Client: My target is Immunity protein 50 from Paenibacillus: MKITTFIEEFDLHDSLLENISINGEKLVLDIDLCNWRQKNYSPEEDEMKVIKVTFENVQNYHLDSTNDTVDSDSILEISCTDVDSSSTSKDIKIVFEGEGDIKIMTFRSDNVTVE

My starting antibody Fv, numbered sequentially along each chain, is: VH: EVQLQESGPSLVKPSQTLSLTCSVTGDSVLNHIISWIRKFPGNKLEYMGYIGPIGPTKYHPSLKSRISITRDTSKNQHYLQLSSVTTEDTATYYCANLHRNYWGEGTLVTVSA VL: DIVLTQSPATLSVTPGDSVSLSCRASQSVSTLLHWYQQKSHESPRLLIKYASLARSGIPSRFSGSGSGTDFTLSINSVETEDFGMYFCQQRQLQPWTFGGGTKLEIK

Co-folded model of the target and the binder:
């Protein structure tokens, strides 16, 4: 899906970032999603749901942190900005927090899949 | 830092209702799924159930007829009630957010005549 | 309910020994299997989550492996502080369940 569609359809606030892995130009985030915050949530579902989010064609990956490890870090924000008017790529920022440390992940990507 | 603390009576008579409180400090209780877990004599652990941020509750099927988990958001507290207790309900009771790995210290409840 | 069978029930070792603790599930739990340590008079301490991801601050001598039904917690060179109970927990299917535990004790 498009990056803007993903940000619009998934509310990542307070979801837990459990693992970050980079494989070639793919960035894979293992997330324990706050399912109870999602538009289509039903009370019959579990409140948390493990998902795998894969960003494609990743460039310019940077993690601004004093600690590179994640351990159920709370996602505070995800946002994107246009690269230019003719590109489908977005510059993406993810802000998260663990043990009192604010961590900022930035990268460029044009496509994302959720499993 | 988030902290969880169990409180309540340490001795309960058979057939009575066991009532425990879990107090949450350092964050809003609305941001936490609070589960109740108990440890029996002999070191067996049982997941009892939980209440979600928007409730409803989910209970272990074997306890469903006797258990109630509720909360009071103004006090930042969760409550466990277990009715019709027997000596087999003697255990150390924990409240926890298992997803974020916050555990209370536990409280021993003895069910005895 | 998904039954988790831990073996051995008791493991007597000398500090410096390397050990493996087994957890077997009655049906697949994928990688939604977690390992806890519990010492006397303490709350359970999460060691390994999602079968193989060490929690922050856990000594590197602890590692986890497996998927599906067969899981292992390994302790490379046991230290005196490691003695206590070890439990596995599955989070694939409600109700979540714990294994019966393995006691790690000094020989």
């Amino acid at each position: 899906m498009k990056i803007t569609t993903f940000i619009e359809e998934f509310d990542l606030h307070d979801s837990l970032l459990e693992n970050i892995s980079i494989n070639g130009e793919k960035l894979v985030l293992d997330i324990d999603l706050c399912n109870w915050r999602q538009k289509n949530y039903s009370p019959e579902e579990d409140e948390m749901k493990v998902i795998k989010v894969t960003f494609e064609n990743v460039q310019n990956y940077h993690l601004d942190s004093t600690n590179d490890t994640v351990d159920s870090d709370s996602i505070l924000e995800i946002s994107c900005t246009d690269v230019d008017s003719s590109s489908t790529s977005k510059d993406i920022k993810i802000v998260f927090e663990g043990e009192g440390d604010i961590k900022i992940m930035t990268f460029r990507s044009d496509n994302v899949t959720v499993e | 830092e988030v902290q969880l603390q169990e409180s309540g009576p340490s001795l309960v008579k058979p057939s009575q209702t066991l009532s425990l409180t879990c107090s949450v400090t350092g964050d809003s209780v609305l941001n936490h799924i609070i589960s109740w877990i108990r440890k029996f004599p002999g070191n067996k652990l049982e997941y009892m159930g939980y209440i979600g941020p928007i409730g409803p509750t989910k209970y272990h099927p074997s306890l469903k007829s006797r258990i109630s988990i509720t909360r009071d958001t103004s006090k930042n507290q969760h409550y466990l009630q277990l009715s019709s207790v027997t000596t087999e309900d003697t255990a150390t009771y924990y409240c926890a957010n298992l997803h974020r790995n916050y555990w209370g210290e536990g409280t021993l409840v003895t069910v005895s005549a | 309910d998904i039954v988790l069978t831990q073996s051995p029930a008791t493991l007597s070792v000398t500090p410096g020994d390397s050990v493996s603790l087994s957890c077997r599930a009655s049906q697949s739990v994928s990688t939604l299997l977690h390992w806890y340590q519990q010492k006397s008079h303490e709350s359970p301490r999460l060691l390994i989550k999602y079968a193989s991801l060490a929690r922050s601050g856990i000594p590197s001598r602890f590692s986890g492996s497996g998927s599906g039904t067969d899981f292992t917690l390994s302790i490379n060179s046991v230290e005196t502080e490691d003695f206590g109970m070890y439990f596995c927990q599955q989070r694939q299917l409600q109700p979540w369940t714990f294994g019966g535990g393995t006691k790690l004790e000094i020989k």

Consultant: Every structure and binding outcome here is a computed prediction, not a measurement.

Client: What's the likely effect of light K49D with light R55Y? K49 forms salt bridges with target E18 and D71 and hydrogen-bonds to S72, while R55 also pairs with D71.

Consultant: Likely a large loss in binding. The mutant has no reliable modelled pose. Removing two positive charges and adding a negative one probably sets it against this acidic patch.

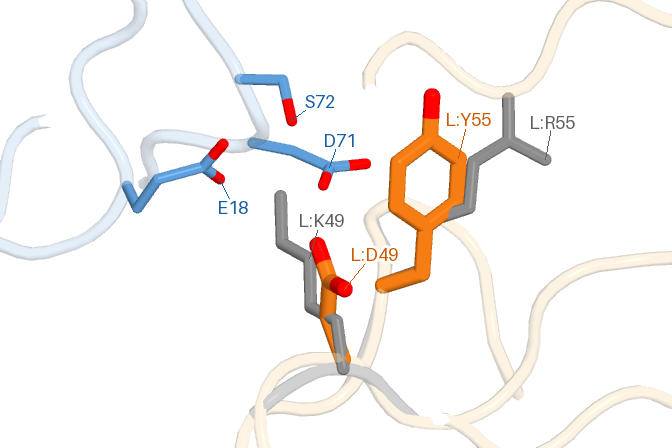
Light K49D and R55Y overlaid on the earlier pose near target E18, D71 and S72, with old side chains gray, new ones orange and target residues blue. Each close-up shows one of several predicted models, with close polar atoms joined by dashes; the text counts only contacts that most of the models share.

Client: Give me a call on heavy P53V with heavy I54L: keep, cut, or indifferent? Both CDR-H2 residues rest against target W36, and I54 also against Y41.

Consultant: Keep; predicted binding improves, making this the best design so far. The aromatic contacts remain, L54 also packs against target E47, and both backbones hydrogen-bond to E47, which heavy Y50 releases. Replacing proline frees a backbone NH, which may help the loop settle, though neither substitution is tested alone.

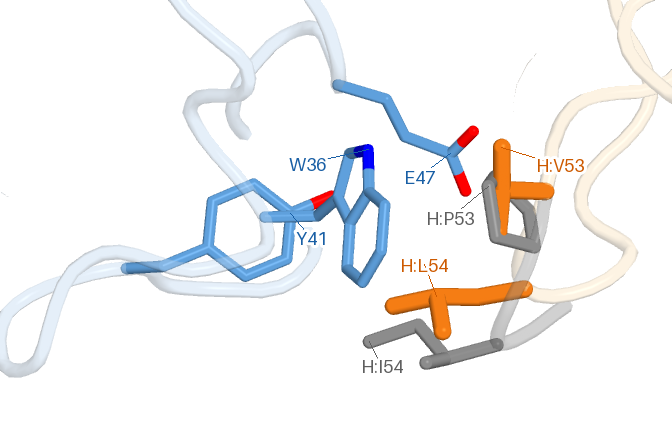
Heavy P53V and I54L beside target W36, Y41 and E47.

Client: Can I order heavy L54I with light Y50R without worrying about losing binding? L54 touches target W36, Y41 and E47; Y50, in CDR-L2, lies against E18 and V50.

Consultant: No, binding likely drops. R50 keeps the same neighbors but makes no salt bridge, while I54 stops packing on W36 and E47. Isoleucine's branching near the backbone may fit this loop less well, but either substitution could be responsible.

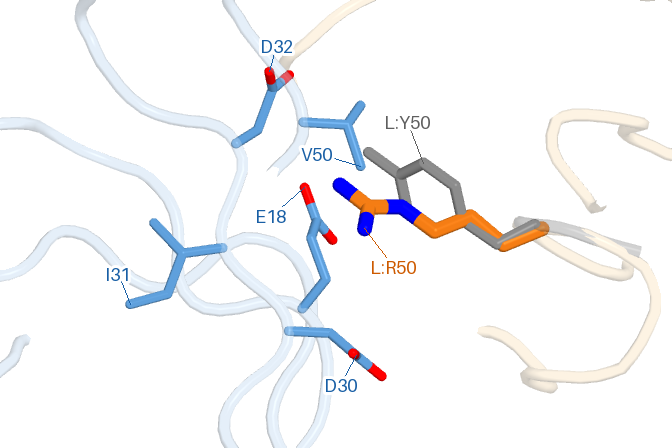
Light Y50R near target E18, D32 and V50.

Client: For my report, what is the expected effect of heavy V29M with light K49Q? V29, in CDR-H1, only grazes target D14, W36 and R37; K49 bridges E18 and D71.

Consultant: Expected to diminish binding greatly, with no dependable pose emerging. Glutamine cannot form salt bridges, so the lost charge is again a suspect, although methionine could also disturb CDR-H1.

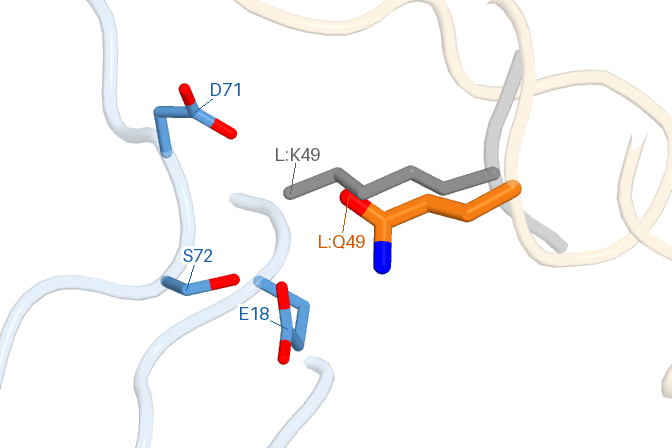
Light K49Q overlaid on the earlier pose near target E18, D71 and S72.

Client: What's the likely effect of heavy G52Y with heavy H99V? G52 hardly meets target E47, while H99, in CDR-H3, hydrogen-bonds to D32 and packs against M48.

Consultant: Likely a large loss. Y52 reaches target D46 and E47, and V99 still touches M48, but the D32 bond is gone. Leaving that carboxylate without its partner may be costly, as may forcing a ring into glycine's space.

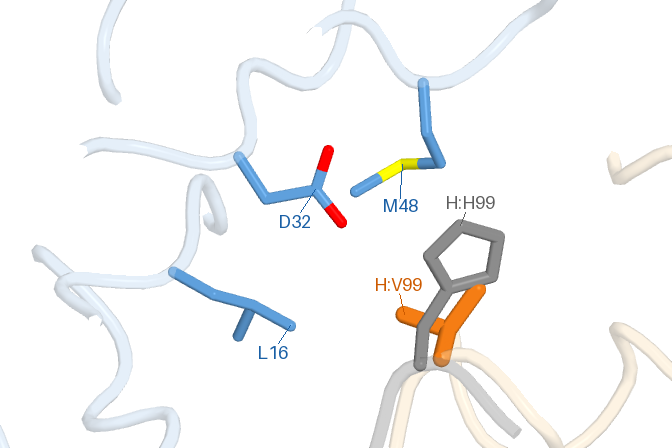
Heavy H99V near target L16, D32 and M48.

Client: Keep, cut, or indifferent on heavy L30Q with heavy L54P? L30 sits against target L16, C34 and M48, and L54 against W36, Y41 and E47.

Consultant: Cut; predicted binding worsens. Q30 finds no lasting contact, and P54 loses Y41 and the backbone bond to E47. Glutamine probably suits that greasy patch poorly, and proline has no NH to donate.

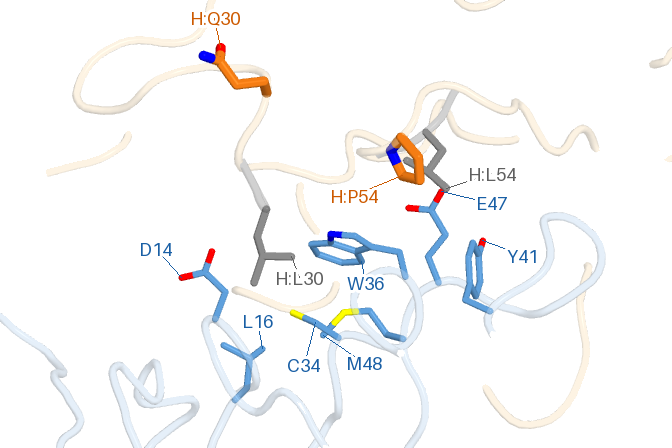
Heavy L30Q and L54P near target L16, C34, M48, W36, Y41 and E47.

Client: Can I safely order heavy I33L with heavy K58V? I33 packs against target M48, and K58 forms a salt bridge with D46.

Consultant: Yes, binding should hold steady, though the best design so far is unchanged. L33 only brushes M48, V58 leaves the interface, and light Y50 gains a hydrogen bond to target E18. The D46 bridge seems dispensable, perhaps because water competes for it.

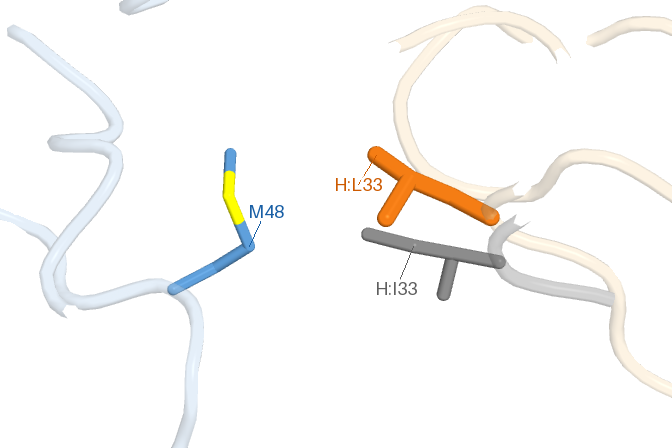
Heavy I33L beside target M48.

Client: Briefly, what is the expected effect of heavy I33P alone, at that same contact with target M48?

Consultant: Expected to enhance binding, so it joins the best design so far. P33 still touches M48. Heavy L30 lets go of target L16 and M48, but heavy N31 now hydrogen-bonds to D14 and, through its backbone, to W36. Proline probably holds CDR-H1 in a shape that presents N31.

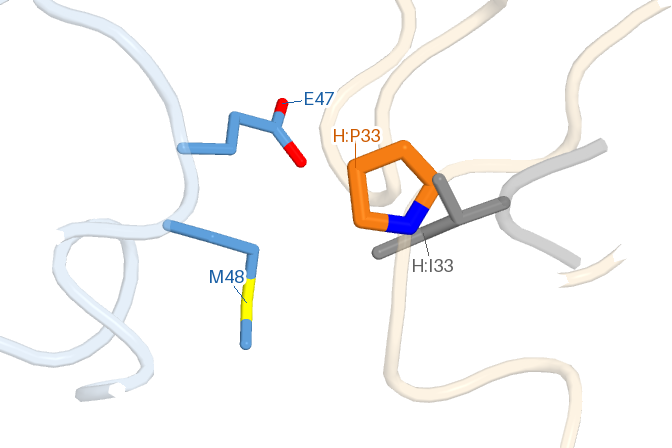
Heavy I33P near target E47 and M48.

Client: What's the likely effect of heavy P33I with heavy L54P? P33 touches target M48; L54 touches W36, Y41 and E47.

Consultant: Likely a large loss. I33 keeps M48, but heavy N31 loses D14 and W36, supporting the idea that P33 shapes the loop. P54 again gives up Y41 and the E47 hydrogen bond, so both loops probably suffer.

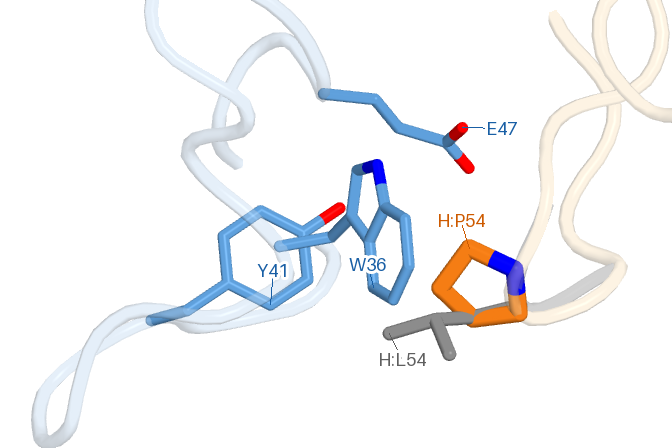
Heavy L54P near target W36, Y41 and E47.

Client: Give me a call on heavy S28R. This CDR-H1 serine has no consistent contact with the target.

Consultant: Indifferent; predicted binding is flat, so S28 stays. R28 forms a salt bridge with target E97, but an exposed pair at the rim may barely repay the cost of ordering a long side chain.

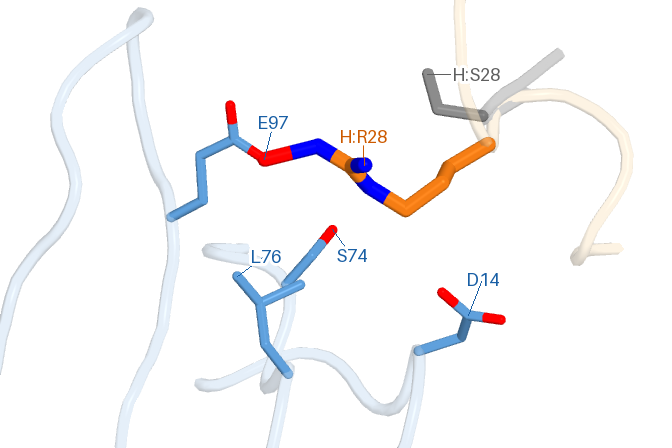
Heavy S28R near target D14, S74, L76 and E97.

Client: Can I order heavy Y50N with light Y50L without losing binding? The heavy tyrosine just skims target D46; the light one packs against E18 and V50.

Consultant: Yes, binding should hold steady, though neither is carried forward. Heavy N50 makes no lasting contact, and light L50 covers the same two residues. Apparently neither ring is essential here.

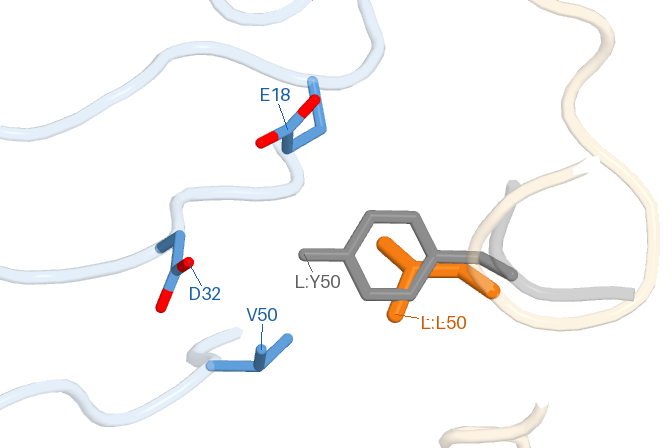
Light Y50L near target E18, D32 and V50.

Client: For my report, what is expected from heavy H32Y with light K49R? H32 hydrogen-bonds to target D14's backbone and touches L16 and M48. K49 bridges E18 and D71 and bonds to S72.

Consultant: Expected to enhance binding, and both enter the best design so far. Y32 keeps histidine's contacts and adds packing on D14 and C34, while heavy N31 now packs on W36. R49 keeps both bridges and trades S72 for the backbones of E18 and V70. A larger ring and arginine's extra donors plausibly both help, but their shares are unknown.

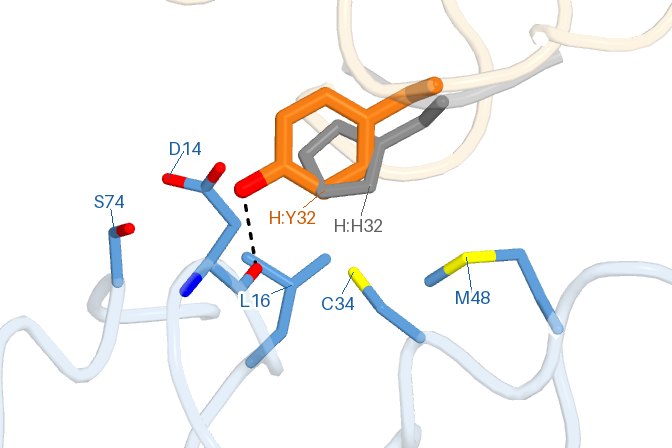
Heavy H32Y near target D14, L16, C34 and M48.

Client: What's the likely effect of heavy P56L with heavy H99R? P56 rests on target E47; H99 bonds to D32 and touches M48.

Consultant: Likely a loss. L56 shifts to target P43, and R99 gains a salt bridge with D32 and packing on L16. However, heavy N31 loses its hydrogen bonds to D14 and W36, so the longer arginine may displace CDR-H1, or losing proline may loosen neighboring CDR-H2.

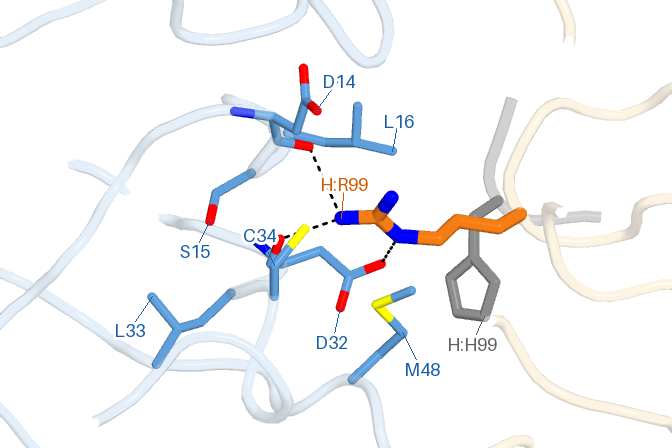
Heavy H99R near target L16, D32 and M48.

Client: Keep, cut, or indifferent on light L32F? This CDR-L1 leucine packs against target V50.

Consultant: Indifferent; predicted binding is flat, so L32 stays. F32 touches the same valine, joined by light Y50, while heavy K58 loses its bridge to target D46. Leucine probably covers this small nonpolar spot well enough.

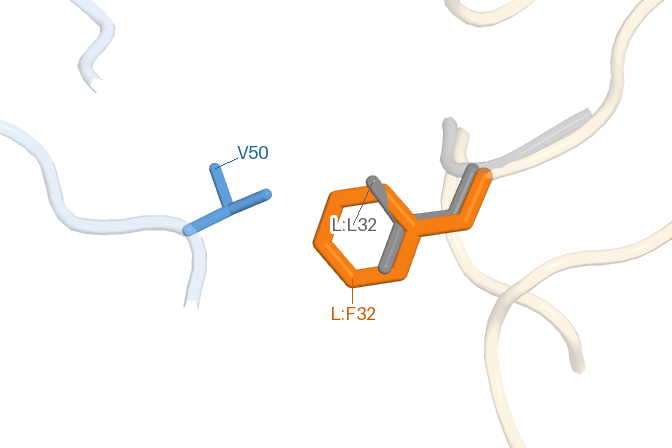
Light L32F beside target V50.

Client: Can I safely order heavy R100M with light R55K? R100, in CDR-H3, lies against target L16, and R55 packs and pairs with D71.

Consultant: No, binding likely drops sharply. K55 preserves the D71 contacts, but M100 disengages, heavy N31 loses W36, and heavy P33 loses M48. That points toward R100 supporting the heavy chain's placement, without clearing R55K.

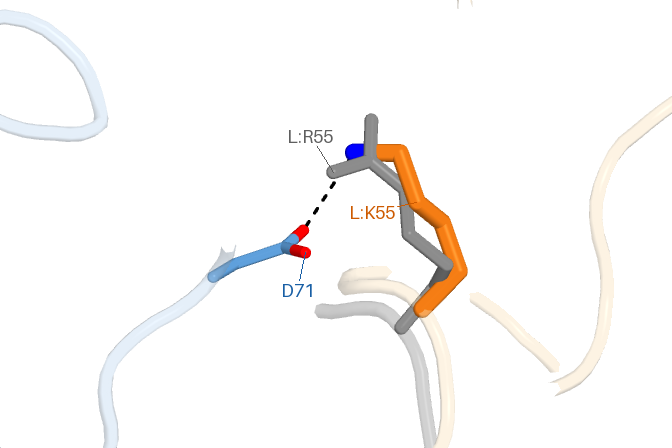
Light R55K beside target D71.

Client: In short, what is the expected effect of heavy L54I with heavy P56K? L54 touches target W36, Y41 and E47, and P56 touches E47.

Consultant: Expected to diminish binding. K56 hydrogen-bonds to target E45's backbone, but I54 and heavy N31 both lose W36. Both mutants carrying L54I shed that tryptophan contact, suggesting leucine reaches it better beside heavy V53.

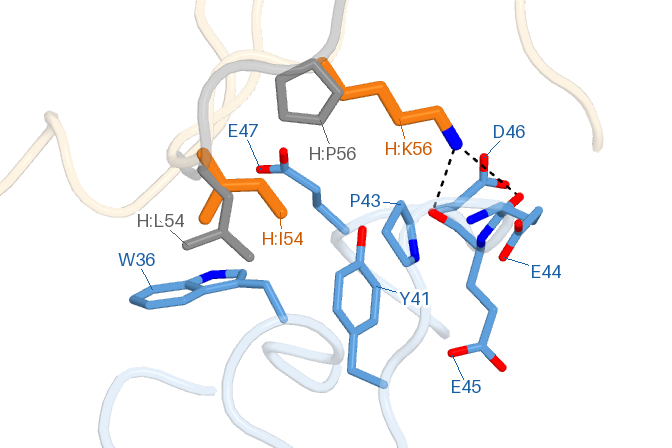
Heavy L54I and P56K near target W36, Y41, E45 and E47.

Client: What's the likely effect of heavy G52T? The glycine scarcely touches target E47.

Consultant: Likely a loss. T52 packs on and hydrogen-bonds to E47, yet heavy N31 again loses W36. As with tyrosine, a side chain here may shift the loops, costing more than its new contacts earn.

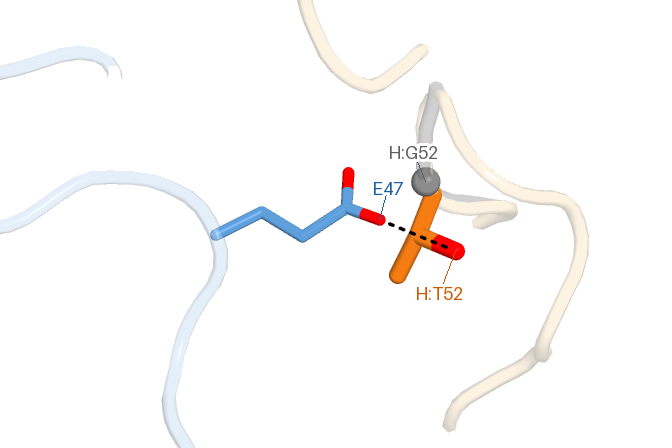
Heavy G52T beside target E47.

Client: Which design is best overall?

Consultant: The one with heavy H32Y, I33P, P53V and I54L plus light K49R. It is predicted to bind far better than the start, with a confidently modelled interface: VH: EVQLQESGPSLVKPSQTLSLTCSVTGDSVLNYPISWIRKFPGNKLEYMGYIGVLGPTKYHPSLKSRISITRDTSKNQHYLQLSSVTTEDTATYYCANLHRNYWGEGTLVTVSA VL: DIVLTQSPATLSVTPGDSVSLSCRASQSVSTLLHWYQQKSHESPRLLIRYASLARSGIPSRFSGSGSGTDFTLSINSVETEDFGMYFCQQRQLQPWTFGGGTKLEIK

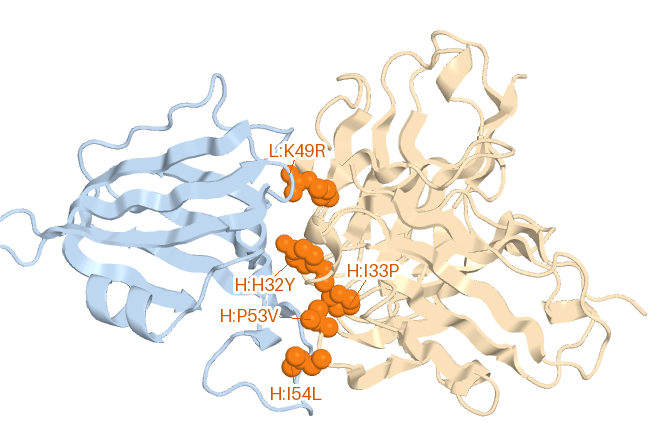
The final complex, with target pale blue, binder pale orange and side chains that differ from the start as orange spheres.

Client: What does this target want from a binder?

Consultant: The predictions favor positive charge facing target E18 and D71, from arginines at light 49 and 55. They favor an aromatic heavy Y32 over target L16, C34 and M48, with heavy P33 apparently positioning N31 against D14 and W36. Heavy V53 and L54 supply aliphatic packing around W36 and Y41, plus backbone bonds to E47. Heavy H99 offers a compact hydrogen-bonding partner for target D32, and heavy R100 is worth retaining against L16.

They argue against a side chain at heavy 52 and, less firmly because these come in pairs, against removing the charge at light 49 or putting proline or isoleucine at heavy 54. Salt bridges at the rim and a larger ring on target V50 offer little, and new contacts that come at the expense of W36 are predicted to be a poor trade.